Engineer: A lone tryptophan sits in a loop at the binding site of our target, a dinitrogenase iron-molybdenum cofactor biosynthesis domain-containing protein from Desulfobacter.

The target sequence is: MKIAITTWGNRVSPVFDAAKTLLIADIENQSIHSKKYEVFEPHDIIALAALLNREKVKALVCGAISEPYATRLVENRIRMFAFVTGNAMDILNCLAMHHIIKPAFMMPGCTQLPEMPLP

The starting minibinder, 66 residues long, is: NNPVELLVAGFIDYARDGKFDESELKELKKIVDDPDVKRFIEELKKSGYKRLARNLESFVEKIKAQ

Folding the sequences together gives this model.
């Protein structure tokens, strides 16, 4: 399956609203088979949705996200796991091995389960 | 540099390390009073992330106390 992560260097971007780079990875058989980076603009949700659809991405992983952006992602049928922190490769390995984002990757003070979308 | 991005990154690092990186603290002091910071924290409260918003408010006060 393909997963996209908004990145800031080698870590999940702290805030989706300001992110500029997307890591798209193919994970299968408990490993990462391929990865690539794409540039994107968070305010252009239509272009983001088109990119994710073209790449056959199943879910988007990001950091903090404000309600207006989260609503627009949901309206465009983008499944997301938000308020995630940590090294992007560590998160991909966790998903490949365990099929969940472990609670240790959740942003401090967030009480939502790792695999649940934000309201 | 985006003030909210710097604040949240600093918060994550502080929560992990239990202390400030001095170079990062210098940059955090420049942005802690930016209106976008207050606006973002308020948006988190409206979205139901009140504990995180309180943690960020407390972090803002820690920056100012340095």

Analyst: Every structure and binding effect we discuss is predicted by computation, with nothing measured. Each variant is built on the best binder so far, called the reference, and compared with it.

Engineer: What does E5→Q do?

Analyst: E5, in binder helix 1, hydrogen bonds to target W8 and lies against W8, P14 and A18. The mutation is predicted to be beneficial, and this variant becomes the reference. Q5 touches target W8, V15 and A18 and hydrogen bonds to S13 and the V15 backbone. An amide can donate hydrogen bonds as well as accept them, which probably suits this loop better than a carboxylate.

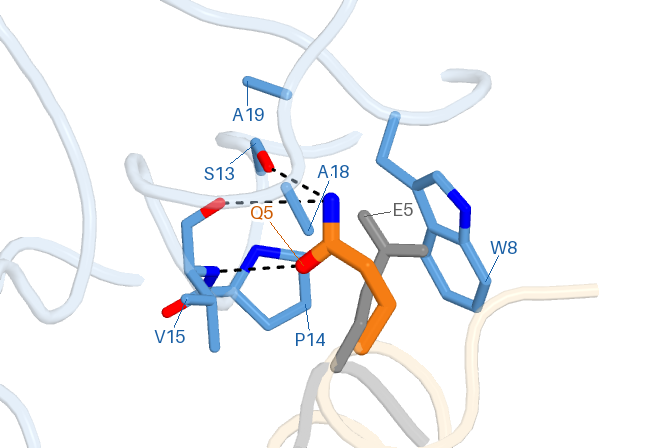
E5→Q near target W8, S13, V15 and A18, with the old side chain gray, the new one orange and target residues blue. Each close-up shows one of several predicted models, with close polar atoms joined by dashes; only those that persist from model to model count as bonds in the text.

Engineer: How about Q5→I + I12→L?

Analyst: Q5 makes those hydrogen bonds, while I12, further along helix 1, meets target T85 and M107. The pair is predicted to be deleterious. L12 keeps both partners, and I5 still rests on the loop, but its side chain cannot hydrogen bond. That loss is the likelier cause, though the mutations aren't separated.

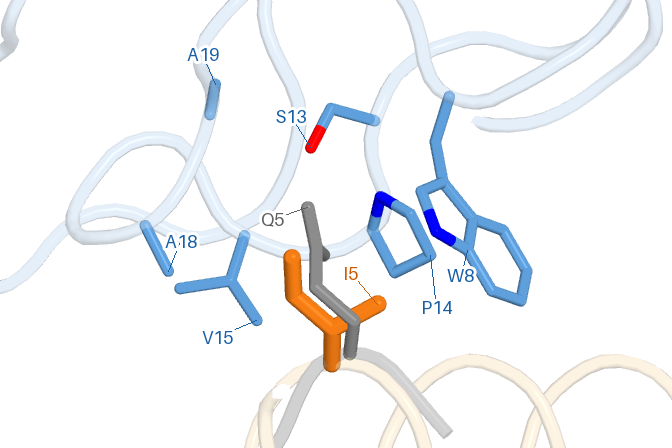
Q5→I beside target W8, S13, P14, V15 and A18.

Engineer: And L52→Y, in helix 4?

Analyst: L52 sits against target F83 and M107. Tyrosine here is predicted to be deleterious. It touches the same two residues, while binder R51 loses contact with target G109, so the larger ring may shift the helix.

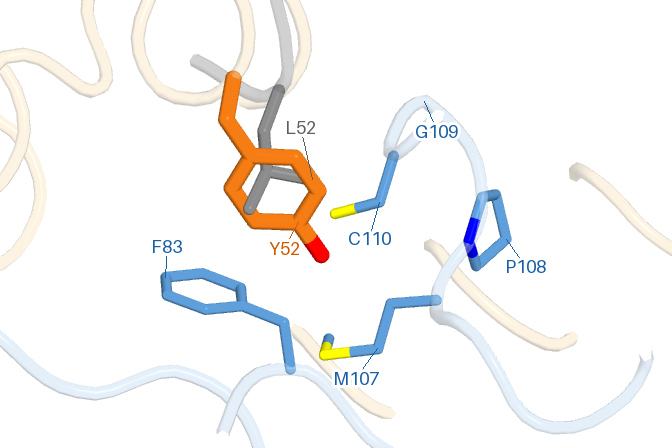
L52→Y among target F83, M107 and G109.

Engineer: What happens with F11→I + F40→Y + Y49→R?

Analyst: F11 in helix 1 covers target P108, F40 in helix 3 meets target V15 and A64, and Y49 in a loop leans on target F83. Together the mutations are predicted to be deleterious. R49 still reaches its partner, but I11 has no stable contact and Y40 loses target A64. Either loss could be responsible.

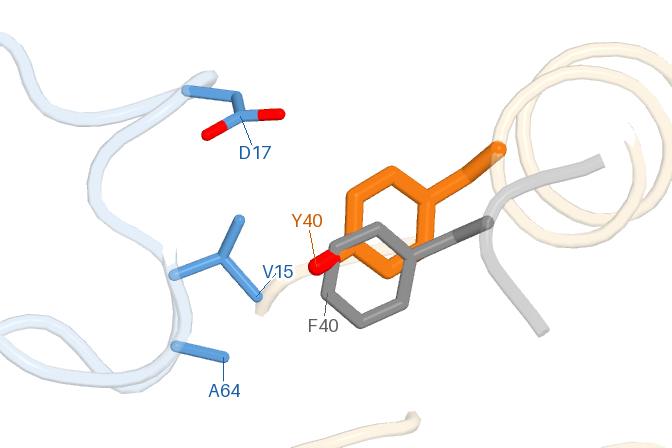
F40→Y with target V15, D17 and A64.

Engineer: Near the binder's N-terminus, what about N2→M + V4→A?

Analyst: N2 touches target A18, and V4 touches target V15. The change is predicted to be neutral, so the reference stays. M2 makes no lasting contact and A4 only grazes target V15, which suggests both original contacts are dispensable.

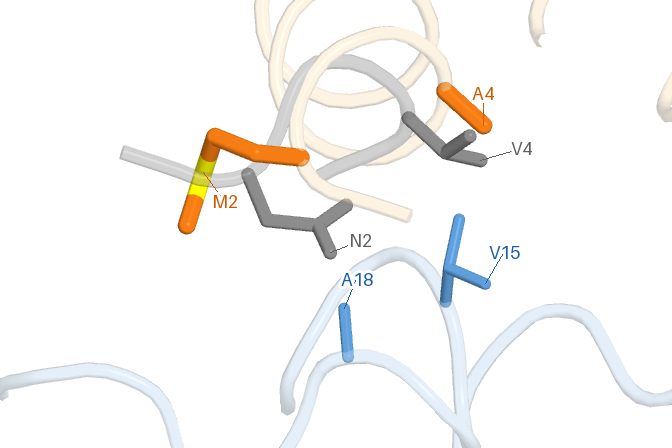
N2→M + V4→A next to target V15 and A18.

Engineer: Take V8→E + L44→A + N55→V.

Analyst: Binder V8, in helix 1, nestles among target P14, V15 and M107. L44 just brushes target F83, as N55 does target P108 and G109. This variant is predicted to be strongly deleterious. It has no reliable placement on the target, so new contacts can't be read. A charge in that nonpolar patch is a plausible cause, but three things change at once.

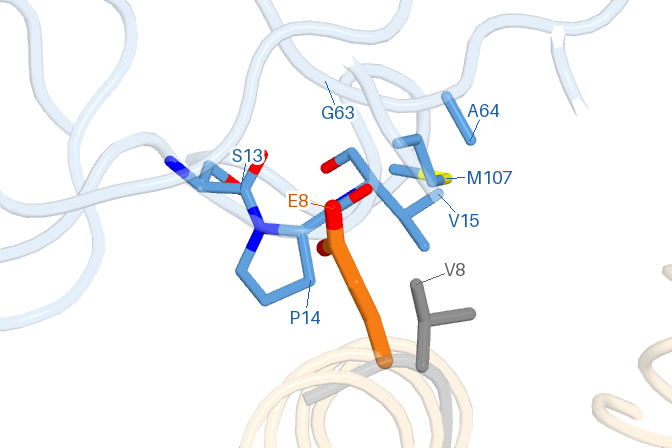
V8→E, overlaid on the reference's pose, near target P14, V15 and M107.

Engineer: And N2→D + V8→E?

Analyst: N2 lies on target A18, and V8 occupies that same patch. Strongly deleterious is again the prediction, with no dependable binding geometry. Both variants share V8→E, which points toward the cost of burying a carboxylate, although it never appears alone.

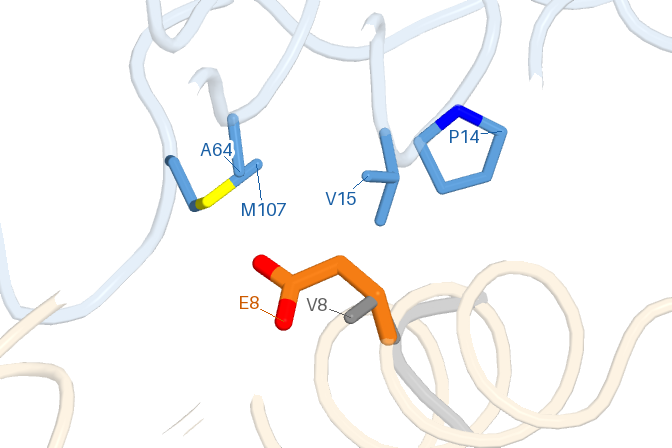
V8→E amid target P14, V15, A64 and M107.

Engineer: What comes of L7→F + A15→E + K45→R?

Analyst: A15, in helix 1, touches target P108, while L7 and K45 have no consistent target contact. The combination is predicted to be beneficial, and all three mutations enter the reference. E15 still touches target P108, F7 and R45 stay off the interface, and binder L44 settles against target F83. These contacts don't clearly explain the gain or assign it to one mutation.

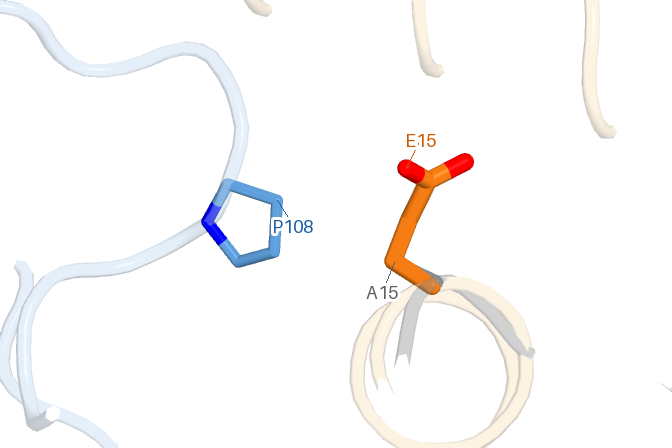
A15→E alongside target P108.

Engineer: How does L6→A fare?

Analyst: L6, in helix 1, rests against target W8. Shortening it is predicted to be neutral, and leucine is retained. A6 hardly reaches the ring, so this contact seems to contribute little.

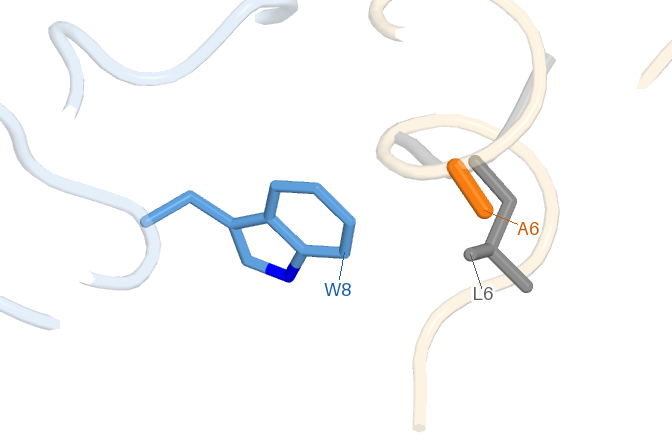
L6→A beside target W8.

Engineer: What about L52→N?

Analyst: The leucine has its nonpolar contacts with target F83 and M107. Asparagine is predicted to be neutral and isn't carried forward. It gives up both contacts but hydrogen bonds to the backbone of target P108, which may compensate. Given the tyrosine result, this position seems to tolerate polarity better than bulk.

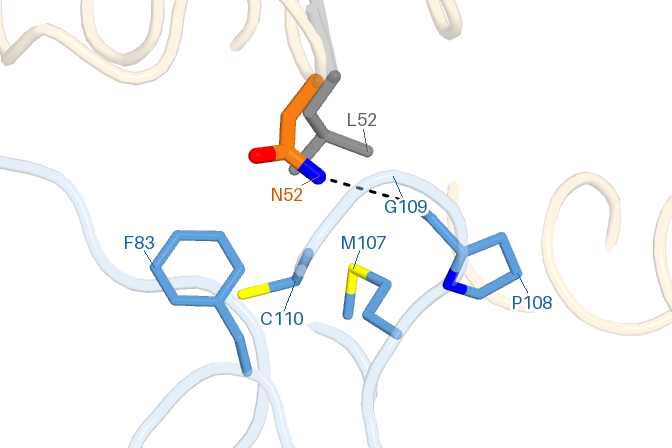
L52→N with target F83, M107 and P108.

Engineer: And E43→M, in helix 3?

Analyst: E43 only skims target S66 and P68. The predicted effect is neutral, leaving the reference unchanged. M43 lies more fully against both, but added contact there apparently earns little.

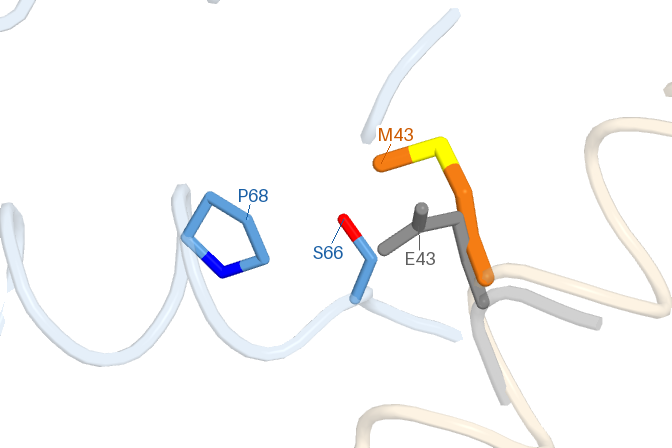
E43→M near target S66 and P68.

Engineer: Consider Q5→L + E15→I + F40→N.

Analyst: In this reference, Q5 hydrogen bonds to target S13 and the backbones of V15 and A18. E15 touches target P108, and F40 covers target V15 and A64. The set is predicted to be deleterious. I15 keeps its contact, but L5 loses the hydrogen bonds and N40 scarcely reaches target V15 and D17. Binder V8 also parts from target M107. The losses at positions 5 and 40 could both matter.

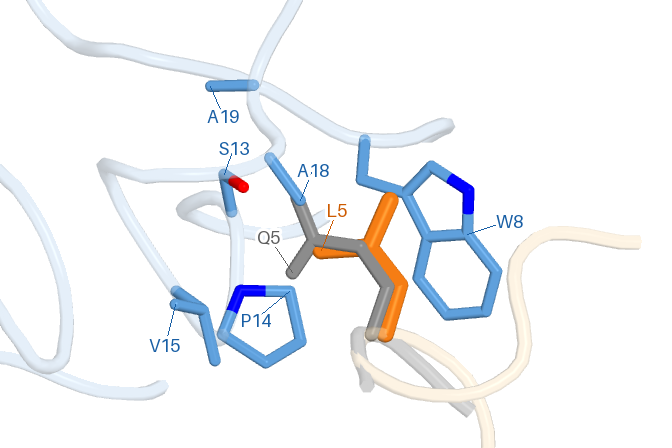
Q5→L among target W8, S13, V15 and A18.

Engineer: What does F11→M + D13→Y do?

Analyst: F11 lies on target P108, and D13, also in helix 1, forms a salt bridge with target R11. Replacing both is predicted to be strongly deleterious. M11 makes only glancing contact with the proline, and Y13 finds no steady partner. Losing the ring contact, the charge pair or both probably accounts for it.

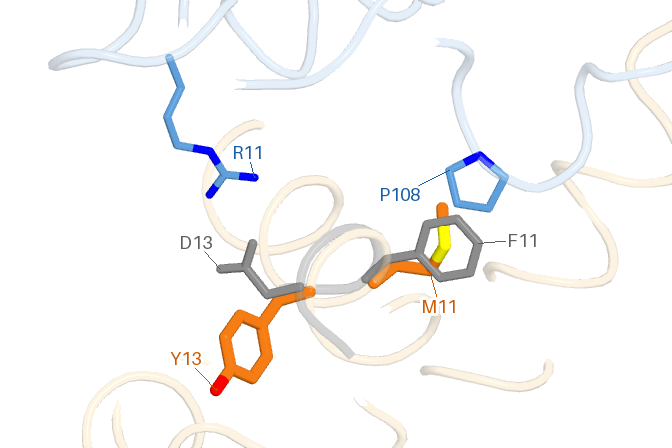
F11→M + D13→Y with target R11 and P108.

Engineer: And Q5→E + A9→I + I12→A?

Analyst: All lie along helix 1, where Q5 bonds to the target loop, A9 sits against target W8 and P14, and I12 touches target T85. The prediction is strongly deleterious, and no trustworthy pose emerges. Lost hydrogen bond donors, crowding at position 9 and a gap at position 12 are all possible reasons.

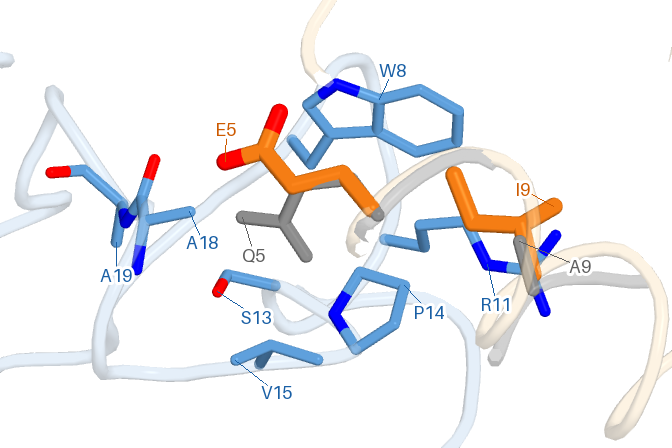
Q5→E + A9→I, overlaid on the reference's pose, near target W8, S13, P14 and V15.

Engineer: How about A9→W alone?

Analyst: The alanine's methyl group meets target W8 and P14. Tryptophan in its place is predicted to be strongly deleterious. W9 touches both and adds target R11, but binder V4 and Q5 no longer pack against target V15, and binder S47 loses its hydrogen bond to the target E67 backbone. The large ring probably props the binder out of position.

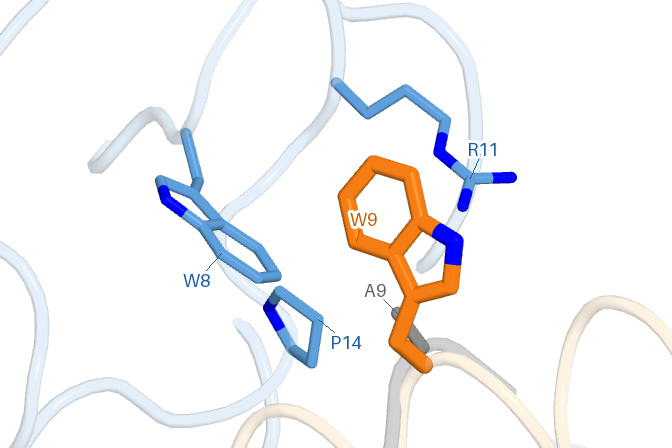
A9→W beside target W8, R11 and P14.

Engineer: And F11→I alone?

Analyst: F11's partner is target P108. This single mutation is predicted to be strongly deleterious. I11 holds no stable target contact. Aromatic faces stack well on proline, and a shorter, branched side chain likely can't substitute, which fits the earlier variants carrying isoleucine or methionine here.

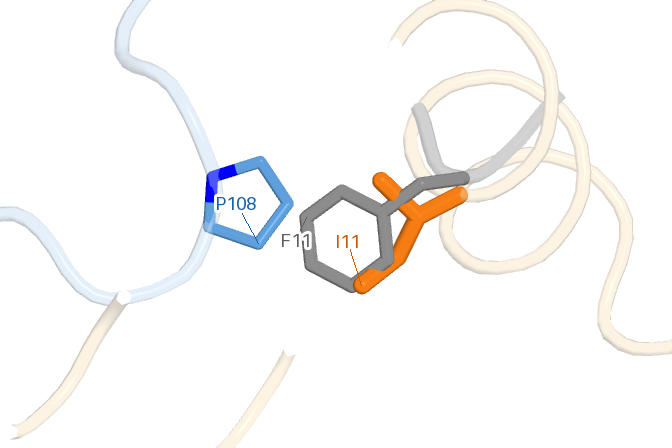
F11→I next to target P108.

Engineer: What happens with Q5→E + L6→I?

Analyst: Q5 has its loop hydrogen bonds and touches target W8, V15 and A18, and L6 also touches W8. The pair is predicted to be deleterious. E5 keeps only target A18, without hydrogen bonds, and I6 leaves the tryptophan. Since L6→A is neutral and E5→Q beneficial in the predictions, position 5 is the likelier cause.

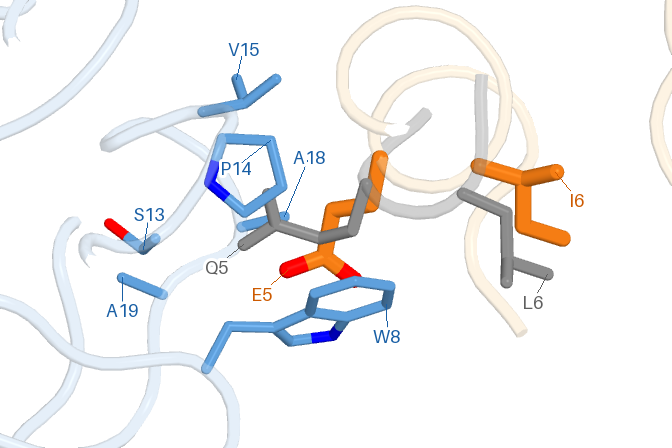
Q5→E + L6→I near target W8, S13, V15 and A18.

Engineer: What about V4→L + F11→Y?

Analyst: V4 rests on target V15, and F11 on target P108. This variant is predicted to be beneficial and becomes the reference. Both contacts persist, and Y11 adds a hydrogen bond to the backbone of target P108. Keeping the ring while adding a hydroxyl is a plausible explanation, though the larger L4 may contribute too.

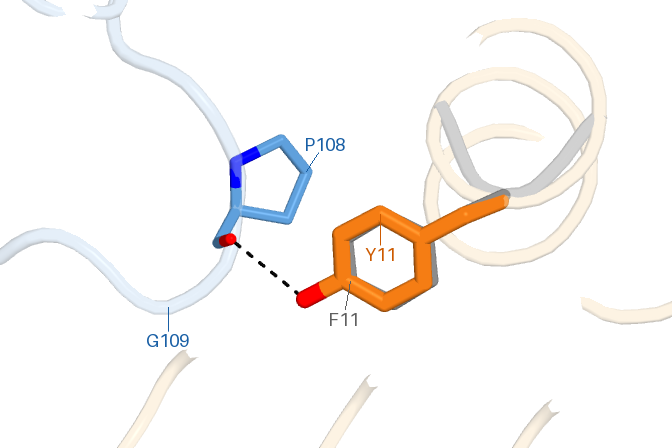
F11→Y with target P108 and G109.

Engineer: Which design is best overall?

Analyst: That last reference, carrying V4→L + E5→Q + L7→F + F11→Y + A15→E + K45→R. Relative to the start, the set is predicted to be strongly beneficial, and the interface is modelled with confidence.

Its sequence is: NNPLQLFVAGYIDYERDGKFDESELKELKKIVDDPDVKRFIEELRKSGYKRLARNLESFVEKIKAQ

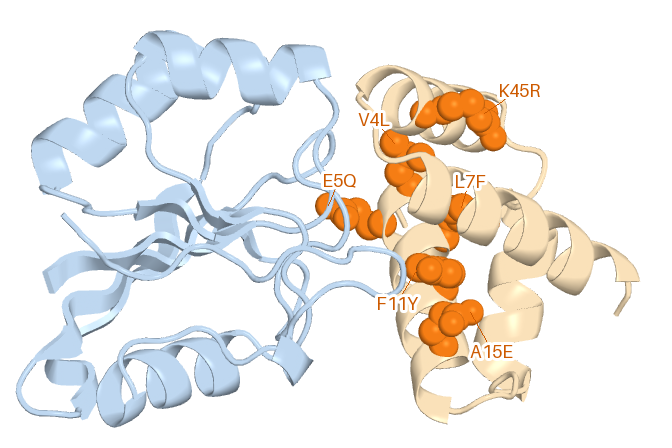
The whole final complex, with the target pale blue, the binder pale orange and side chains that differ from the start as orange spheres.

Engineer: So what does this target want from a binder?

Analyst: The predictions favor an interface carried by helix 1. They prefer glutamine at position 5, to hydrogen bond with the backbone of target V15 and A18, and a small residue at 9, against target W8. Position 8 seems to need a compact nonpolar side chain for target P14, V15 and M107. Position 11 calls for an aromatic ring on target P108, with tyrosine favored in combination with leucine at 4.

The best model also keeps binder D13 paired with target R11, binder I12 on target T85 and binder F40 on target V15 and A64, though none is changed in isolation. Binder positions 2, 6 and 43 look more forgiving. The predictions argue against bulk at 9 or 52, losing the ring at 11 or the amide at 5, and probably any acidic side chain at 8.